# Changing a minibinder against homoserine O-succinyltransferase

The target is homoserine O-succinyltransferase from Pseudomonadota.

Target sequence: MTSLLTVEDWVNSQAVFADFLGIKKFVAIIGGSLGGMQVLQWSISFPDRLENAIIIASTARLTAQNIAFNEIARRAIITDKSFHGGDYYSENTFPNIGLSIARMLAHITYLSQDGMTEKFGRNLQEKKDYSFSYEIDFQIESYLRYQGEKFSHKFDANSYLLITRVLDYFDPAGEADGDLVKALKVVKAKFLLVSFTSDWRFSPSHSKELVSALLENNVQVSYSEIKSEYGHDSFLLEDPEYHELIRVFFSNML

Starting binder: MIVKDINGDREGSEKFFKAFEEALELAIEEFDEDDDDGIVPIIFKFKDPKKEDDDFYVLYIWYYYI

Structure prediction before any mutation:
Amino acid sequence: MTSLLTVEDWVNSQAVFADFLGIKKFVAIIGGSLGGMQVLQWSISFPDRLENAIIIASTARLTAQNIAFNEIARRAIITDKSFHGGDYYSENTFPNIGLSIARMLAHITYLSQDGMTEKFGRNLQEKKDYSFSYEIDFQIESYLRYQGEKFSHKFDANSYLLITRVLDYFDPAGEADGDLVKALKVVKAKFLLVSFTSDWRFSPSHSKELVSALLENNVQVSYSEIKSEYGHDSFLLEDPEYHELIRVFFSNML
Amino acid sequence: MIVKDINGDREGSEKFFKAFEEALELAIEEFDEDDDDGIVPIIFKFKDPKKEDDDFYVLYIWYYYI
């Protein structure tokens, strides 16, 4: 009934579409987060189809901590009374509460502690005193509930679950007996890897693992660790150092 | 998957950076708006107005995490 998709399946589909367009080789393939995993997979599956691989705020495989976050999100959705084992479409229900909680958890990982303090602090939402209840008191609570509720009306819960597993199962080293160096032996592209110091979803250690394996294969690798205060969200933001790095790399790859 | 045409050449690094900023702006809009249709991969086709047969391509894959 439900076949799980993989990062490799997405990359294969993209390559078929590129073939349809008559594109033999990309000057660069660039992506962040889940997109960065796709860039890595492109470089492994189709080493002759790209000149440069640019991987931002990403990883070669999830850690136990990463999988733990995904599992909490899945538990919230699956245990929602309206989930009905994934058959909520025919039940005319939707697991709004579970999906909202999963998204609230994700939003914590998008920001750093400093970013949350700067944006919200301990400010109360349109009140002067604590309610001494479990209603909204703090602006951070209002923000999370809004983001979760908004998302729960816009995104399919079964799709959310599938994507968490796409993330969990991405493991190119697994195809090479757990050896990332061996898995990367086939790559031919030049690599730029970028990580952000406050990113605790895909911390700099993830990029360093990949850099080390690429260097052991004599791959030309550039790596930069950008100081930031906005957690994983940093790869979507206009940081002058980050953008200048990309500009300089583009200048050199031509 | 979206295809966008850009005038430029391989020596025009500002064109690549402009495409990067455009792709990033699209990703930011999807992240911040109520419309969560997701971000599709974007192919930027660079056309060299001085070299008609020297097109080149960049693939941008911005996909926000879950």

All structures and binding effects here are computed, not observed.

## The helix and the strand edge

The first mutant changes M to R at position 1, R to I at 10 and Y to A at 60. Here's the deal: it is predicted to bind worse than the parent, meaning the best design so far. Position 1 gives up its packing on target Q14 and F17, position 10 loses its salt bridge to target E51, and the strand's A60 only grazes target I30. Any of these could matter.

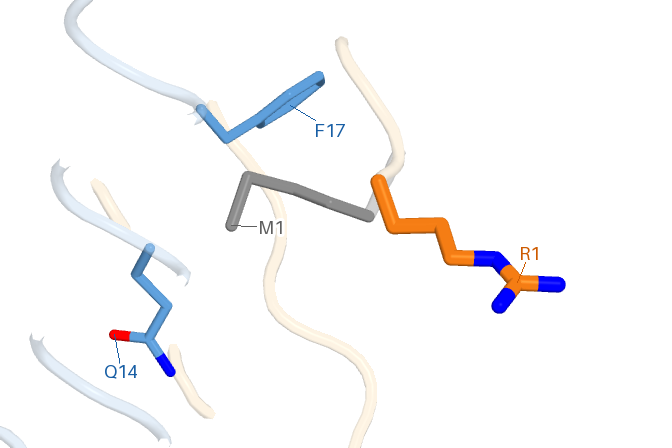
M to R at position 1 beside target Q14 and F17, with the old side chain gray, the new one orange and the target blue. The close-ups each come from a single predicted structure, whose polar contacts are dashed; some don't hold up in repeat predictions, and the text doesn't count them.

With L to I at position 24, A to N at 27 and Y to P at 57, the complex is likely far looser than the parent's. No reliable pose emerges. Proline is a natural suspect: the backbone at 57 pairs with target V27, and proline has no amide hydrogen to donate.

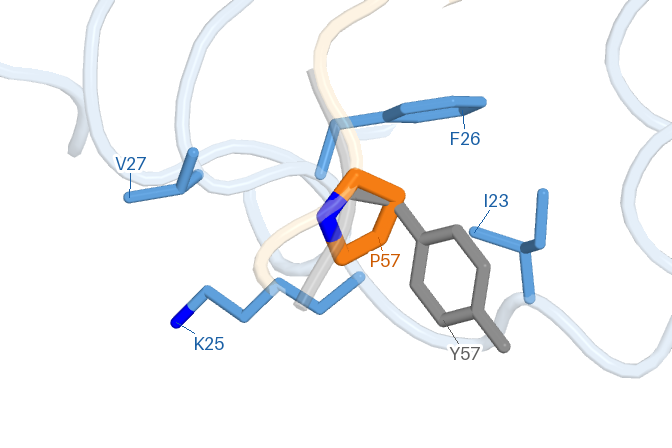
Y to P at position 57, near target I23, F26 and V27.

Next come F to M at position 20, V to L at 58 and Y to L at 60. The modelled hold is looser than the parent's. Both leucines keep the strand's packing, but in the helix, M20 loses the ring's contacts with target Y242, H243 and I246. A flexible chain may fill that space less well.

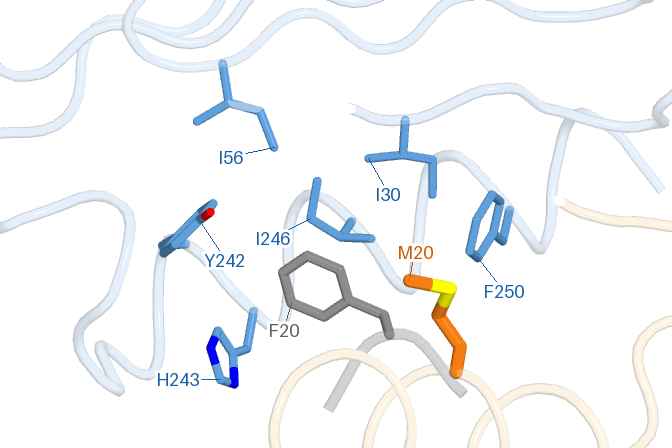
F to M at position 20, with target I30, Y242, H243, I246 and F250.

The mutant with E to V at position 14, F to Y at 17 and Y to V at 63 is predicted to bind worse. Binder Y17 adds a hydrogen bond to target H243 but leaves I246, while the smaller V63 no longer reaches target W10.

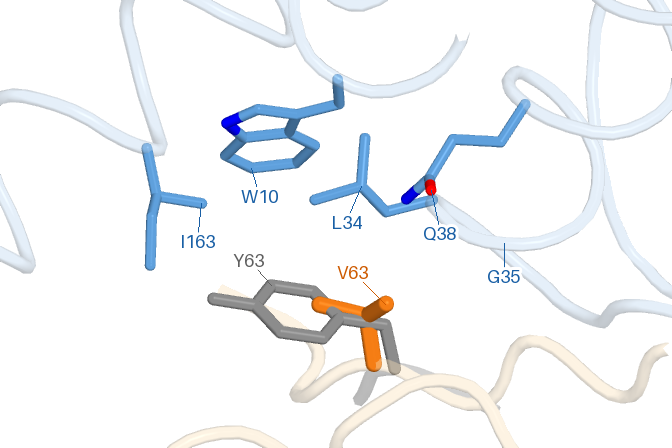
Y to V at position 63, near target W10 and L34.

Combine F to L at position 16, F to Y at 17 and D to A at 37, and the complex is likely tighter. Binder L16 adds target M253 to its greasy neighbors, Y17 hydrogen-bonds to target H243 and R247, and Y64 finds target D233. Since the previous mutant also had Y17, tyrosine alone doesn't guarantee a gain. All three changes join the parent.

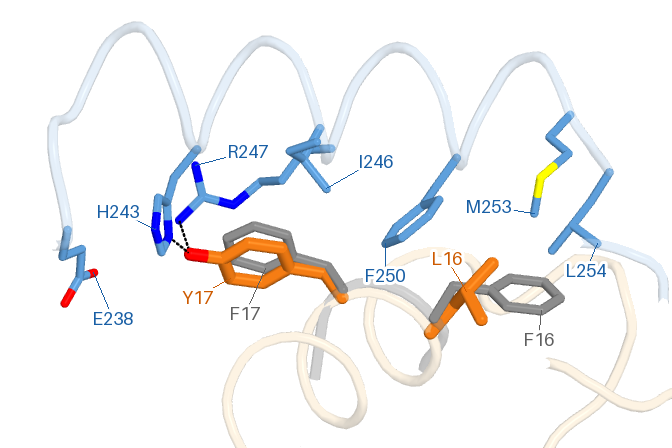
F to Y at position 17 and F to L at 16, facing target H243, R247, F250 and M253.

After R to W at position 10, S to W at 13 and L to G at 59, the computed grip is weaker. Binder W10 finds no stable partner, though W13 adds packing on target R247. G59 keeps the strand's backbone bonds but has no side chain to rest on target F26, I29 and W42, suggesting that pairing needs hydrophobic support.

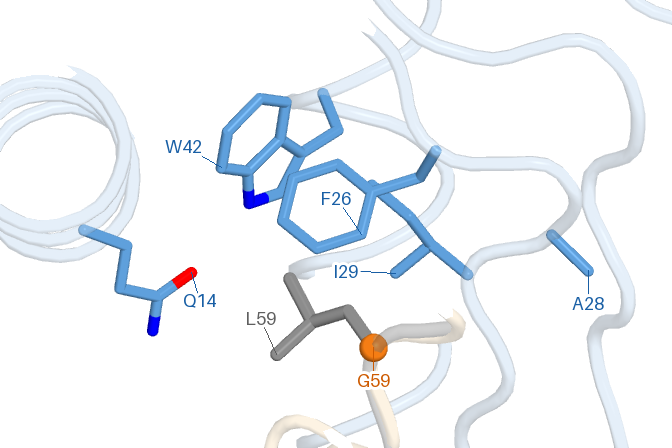
L to G at position 59, beside target F26, I29 and W42.

For M to L at position 1, Y to R at 17 and E to H at 33, the prediction is worse binding. Binder R17 forms a salt bridge with target E244, but trades tyrosine's hydrogen bonds for a positive charge near target R247, which may repel it. L1 also loses target Q14 and F17.

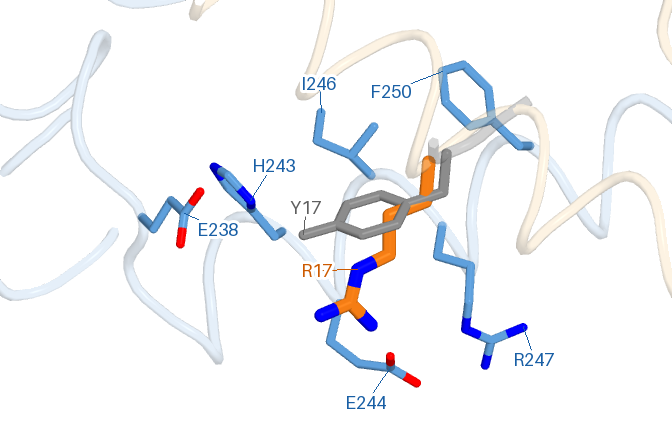
Y to R at position 17, near target H243, E244 and R247.

## The binder's last strand and tail

The complex bearing D to G at position 35, Y to G at 63 and I to F at 66 is likely tighter. Binder F66 settles among the target's aromatic F151, F155 and Y160. G63 sheds tyrosine's packing and bonds to the backbone of target G32, while binder I39 takes over target W10 and L34, and binder D36 gains a salt bridge to target R103. That rearrangement may help, and all three changes carry forward.

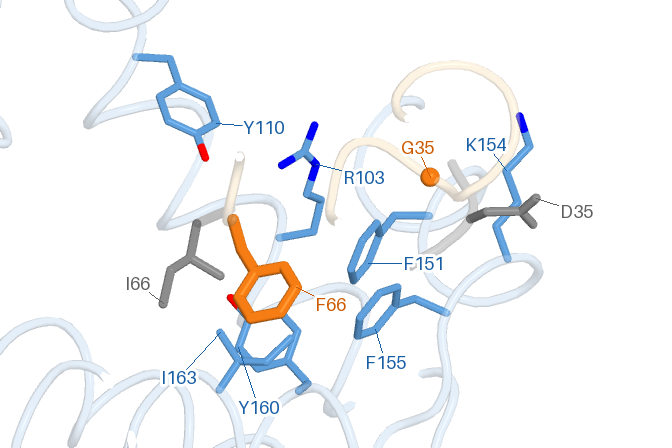
I to F at position 66 and D to G at 35, with target F151, K154, F155 and Y160.

With A to T at position 37, Y to W at 57 and Y to Q at 65, the predicted hold is looser than the parent's. Binder T37 draws away from target F155, and W57 gains no new partners. Q65 places a polar amide against target L167 and F202, perhaps a poor match.

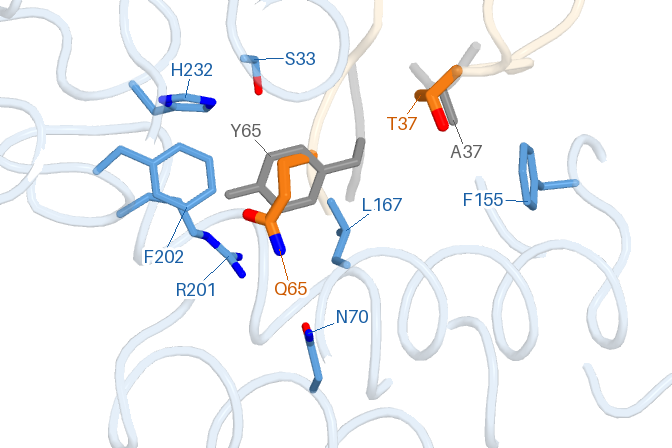
Y to Q at position 65 and A to T at 37, near target F155, L167 and F202.

Now take D to N at position 34 and Y to A at 57: this mutant is predicted to bind better, and becomes the parent. Alanine keeps the packing on target I23 and F26 and the backbone bond to V27, so the ring looks dispensable. Binder K45 now reaches target I23, but the contacts don't clearly explain the gain.

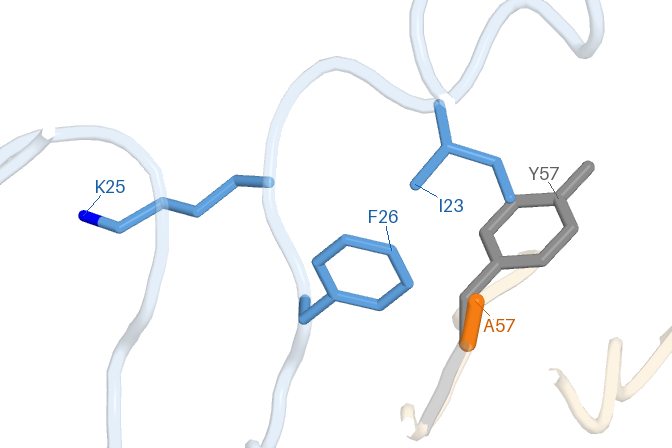
Y to A at position 57, beside target I23 and F26.

Changing Y to I at position 60, Y to K at 64 and Y to I at 65 gives a complex that is likely tighter. Binder I60 still covers target I30, and K64 replaces a hydrogen bond to target D233 with a salt bridge. I65 nestles against target L34, L167, R201 and F202. Charge and hydrophobicity both look well matched, though the credit can't be divided. All three stay.

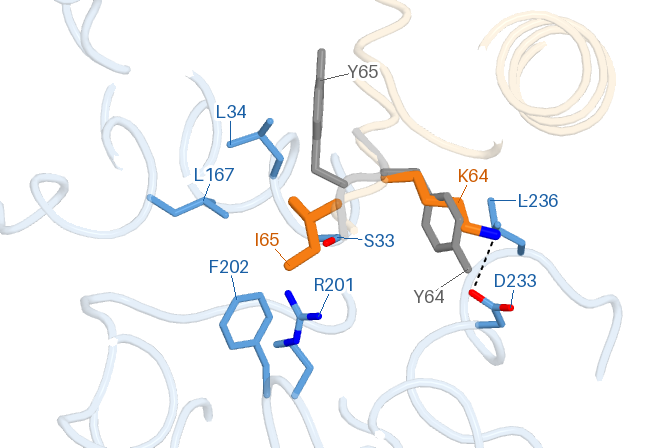
Y to I at position 65 and Y to K at 64, with target L34, L167, F202 and D233.

## Along the helix and around the tail

With G to F at position 12, S to E at 13 and E to I at 22, the modelled grip is weaker. Binder F12 packs on target V27, M253 and L254, and E13 forms a salt bridge with target R247. However, binder M1 and V3 both leave target F17. Replacing a loop glycine might displace the start of the chain.

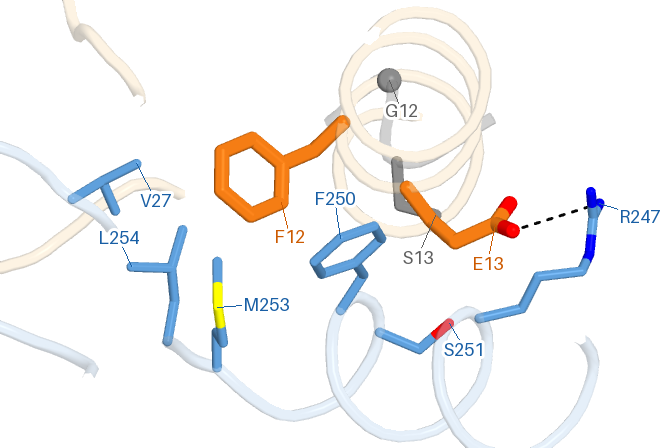
S to E at position 13 and G to F at 12, near target R247, M253 and L254.

The mutant with S to F at position 13, A to M at 57 and F to D at 66 is expected to bind about the same, so the parent stays. Positions 13 and 57 keep their partners. D66 loses target F155 and I163, but gains a hydrogen bond to target Y160 and a salt bridge to R201, which may compensate.

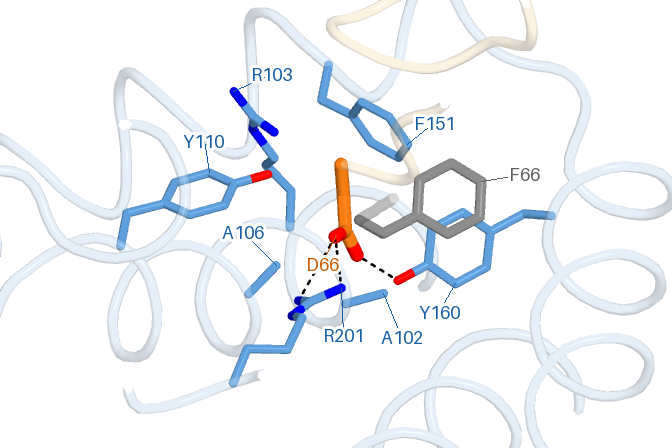
F to D at position 66, with target F151, Y160 and R201.

With F to Y at position 20, G to P at 63 and I to Q at 65, the complex is likely looser. Binder Y20 hydrogen-bonds to target Y242 but leaves I30 and I56. P63 loses the backbone bond to target G32, and Q65 abandons the hydrophobic patch. Binder K64's salt bridge disappears too.

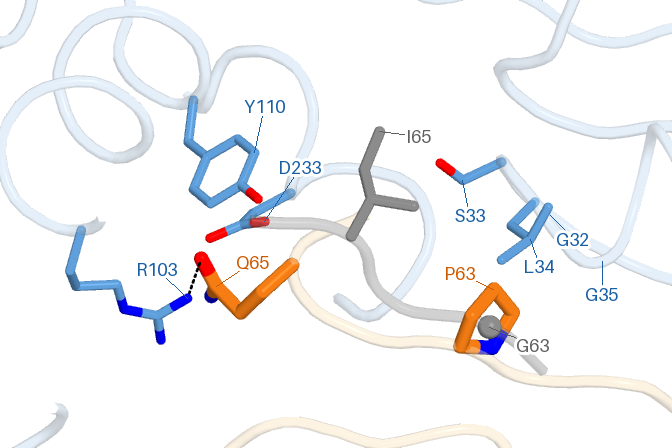
I to Q at position 65 and G to P at 63, near target G32, L34 and R103.

For G to F at position 12 and I to K at 28, the computed hold is looser. Binder F12 packs on target L254, but binder F56 loses that contact and K45 leaves target I23. K28 still rests on target L236.

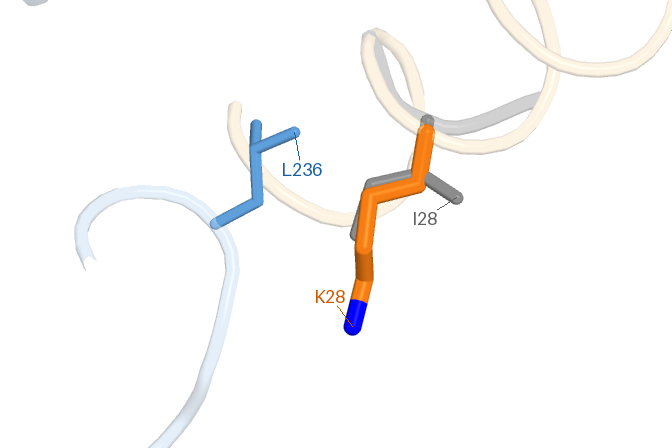
I to K at position 28, beside target L236.

Pair I to K at position 28 with I to R at 2 instead, and predicted binding is about the same as the parent's, which stays. Position 2 has no lasting contact either way, while K28 packs on target L236 and bonds to its backbone. Lysine seems tolerated, pointing to F12 as the previous mutant's likelier problem.

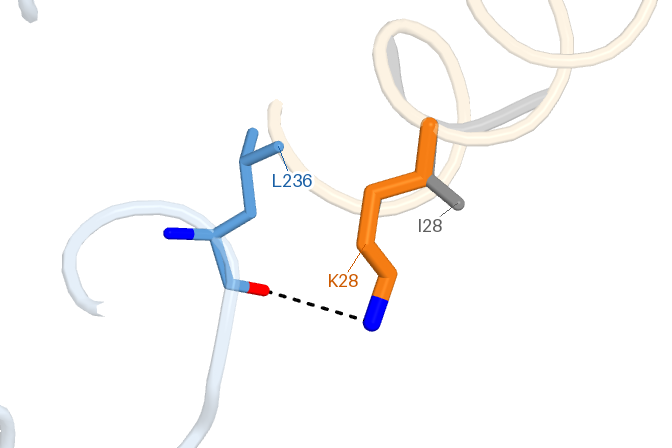
I to K at position 28, again with target L236.

## The strands and their neighbors

The complex with P to K at position 41, F to W at 56 and F to Y at 66 is likely no different, and the parent is kept. Binder K41 packs on target Q14, and W56 keeps the same partners. Y66 leaves target F151 and F155 but hydrogen-bonds to N70, apparently another even trade.

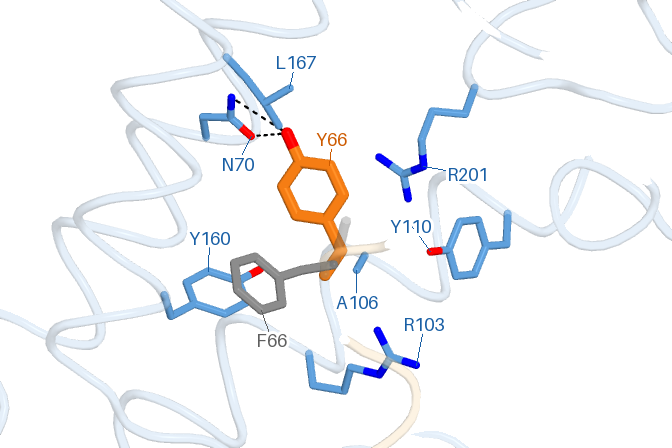
F to Y at position 66, near target N70, A106 and Y160.

With Y to K at position 17, G to A at 35 and V to F at 58, the predicted grip is weaker. Binder K17 loses the hydrogen bond to target H243 and the packing on F250, and, like arginine, puts a positive charge by target R247. F58 reaches target F250 and M253 but leaves A28, possibly crowding its neighbors.

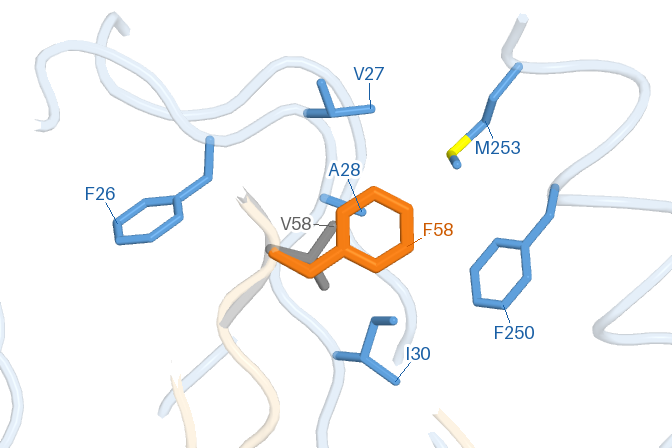
V to F at position 58, with target A28, I30, F250 and M253.

## The whole interface

The best design is the parent that gained I60, K64 and I65, and it is predicted to bind far better than the start.

Final binder: MIVKDINGDREGSEKLYKAFEEALELAIEEFDENGDAGIVPIIFKFKDPKKEDDDFAVLIIWGKIF

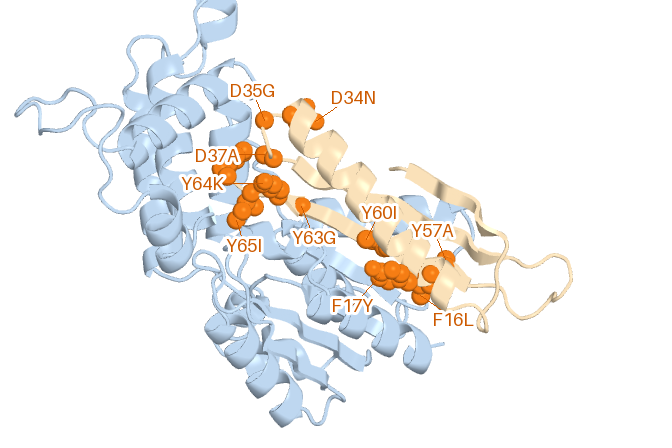
The final complex, with the target pale blue, the binder pale orange and changed side chains as orange spheres.

The predictions favor a binder strand, positions 57 to 63, that pairs with the target's backbone between V27 and G32. Alanine suffices at 57 and glycine fits at 63. Between them, the favored side chains are hydrophobic: V58 and I60 over target I30, L59 against target W42, and W62 against target I56 and F235.

On the helix, they favor L16 and F20 against target F250, with Y17 offering a ring and a hydroxyl to target H243. At the tail, they favor a positive charge at 64 for target D233 and a hydrophobic residue at 65. Position 66 is more forgiving, apparently accepting an aromatic ring or an acid. Binder D36 supplies a counter-charge for target R103.

The predictions argue against proline in the pairing strand, glycine at 59, positive charge at 17, glutamine at 65 and phenylalanine at 12, although each was tried only alongside other changes.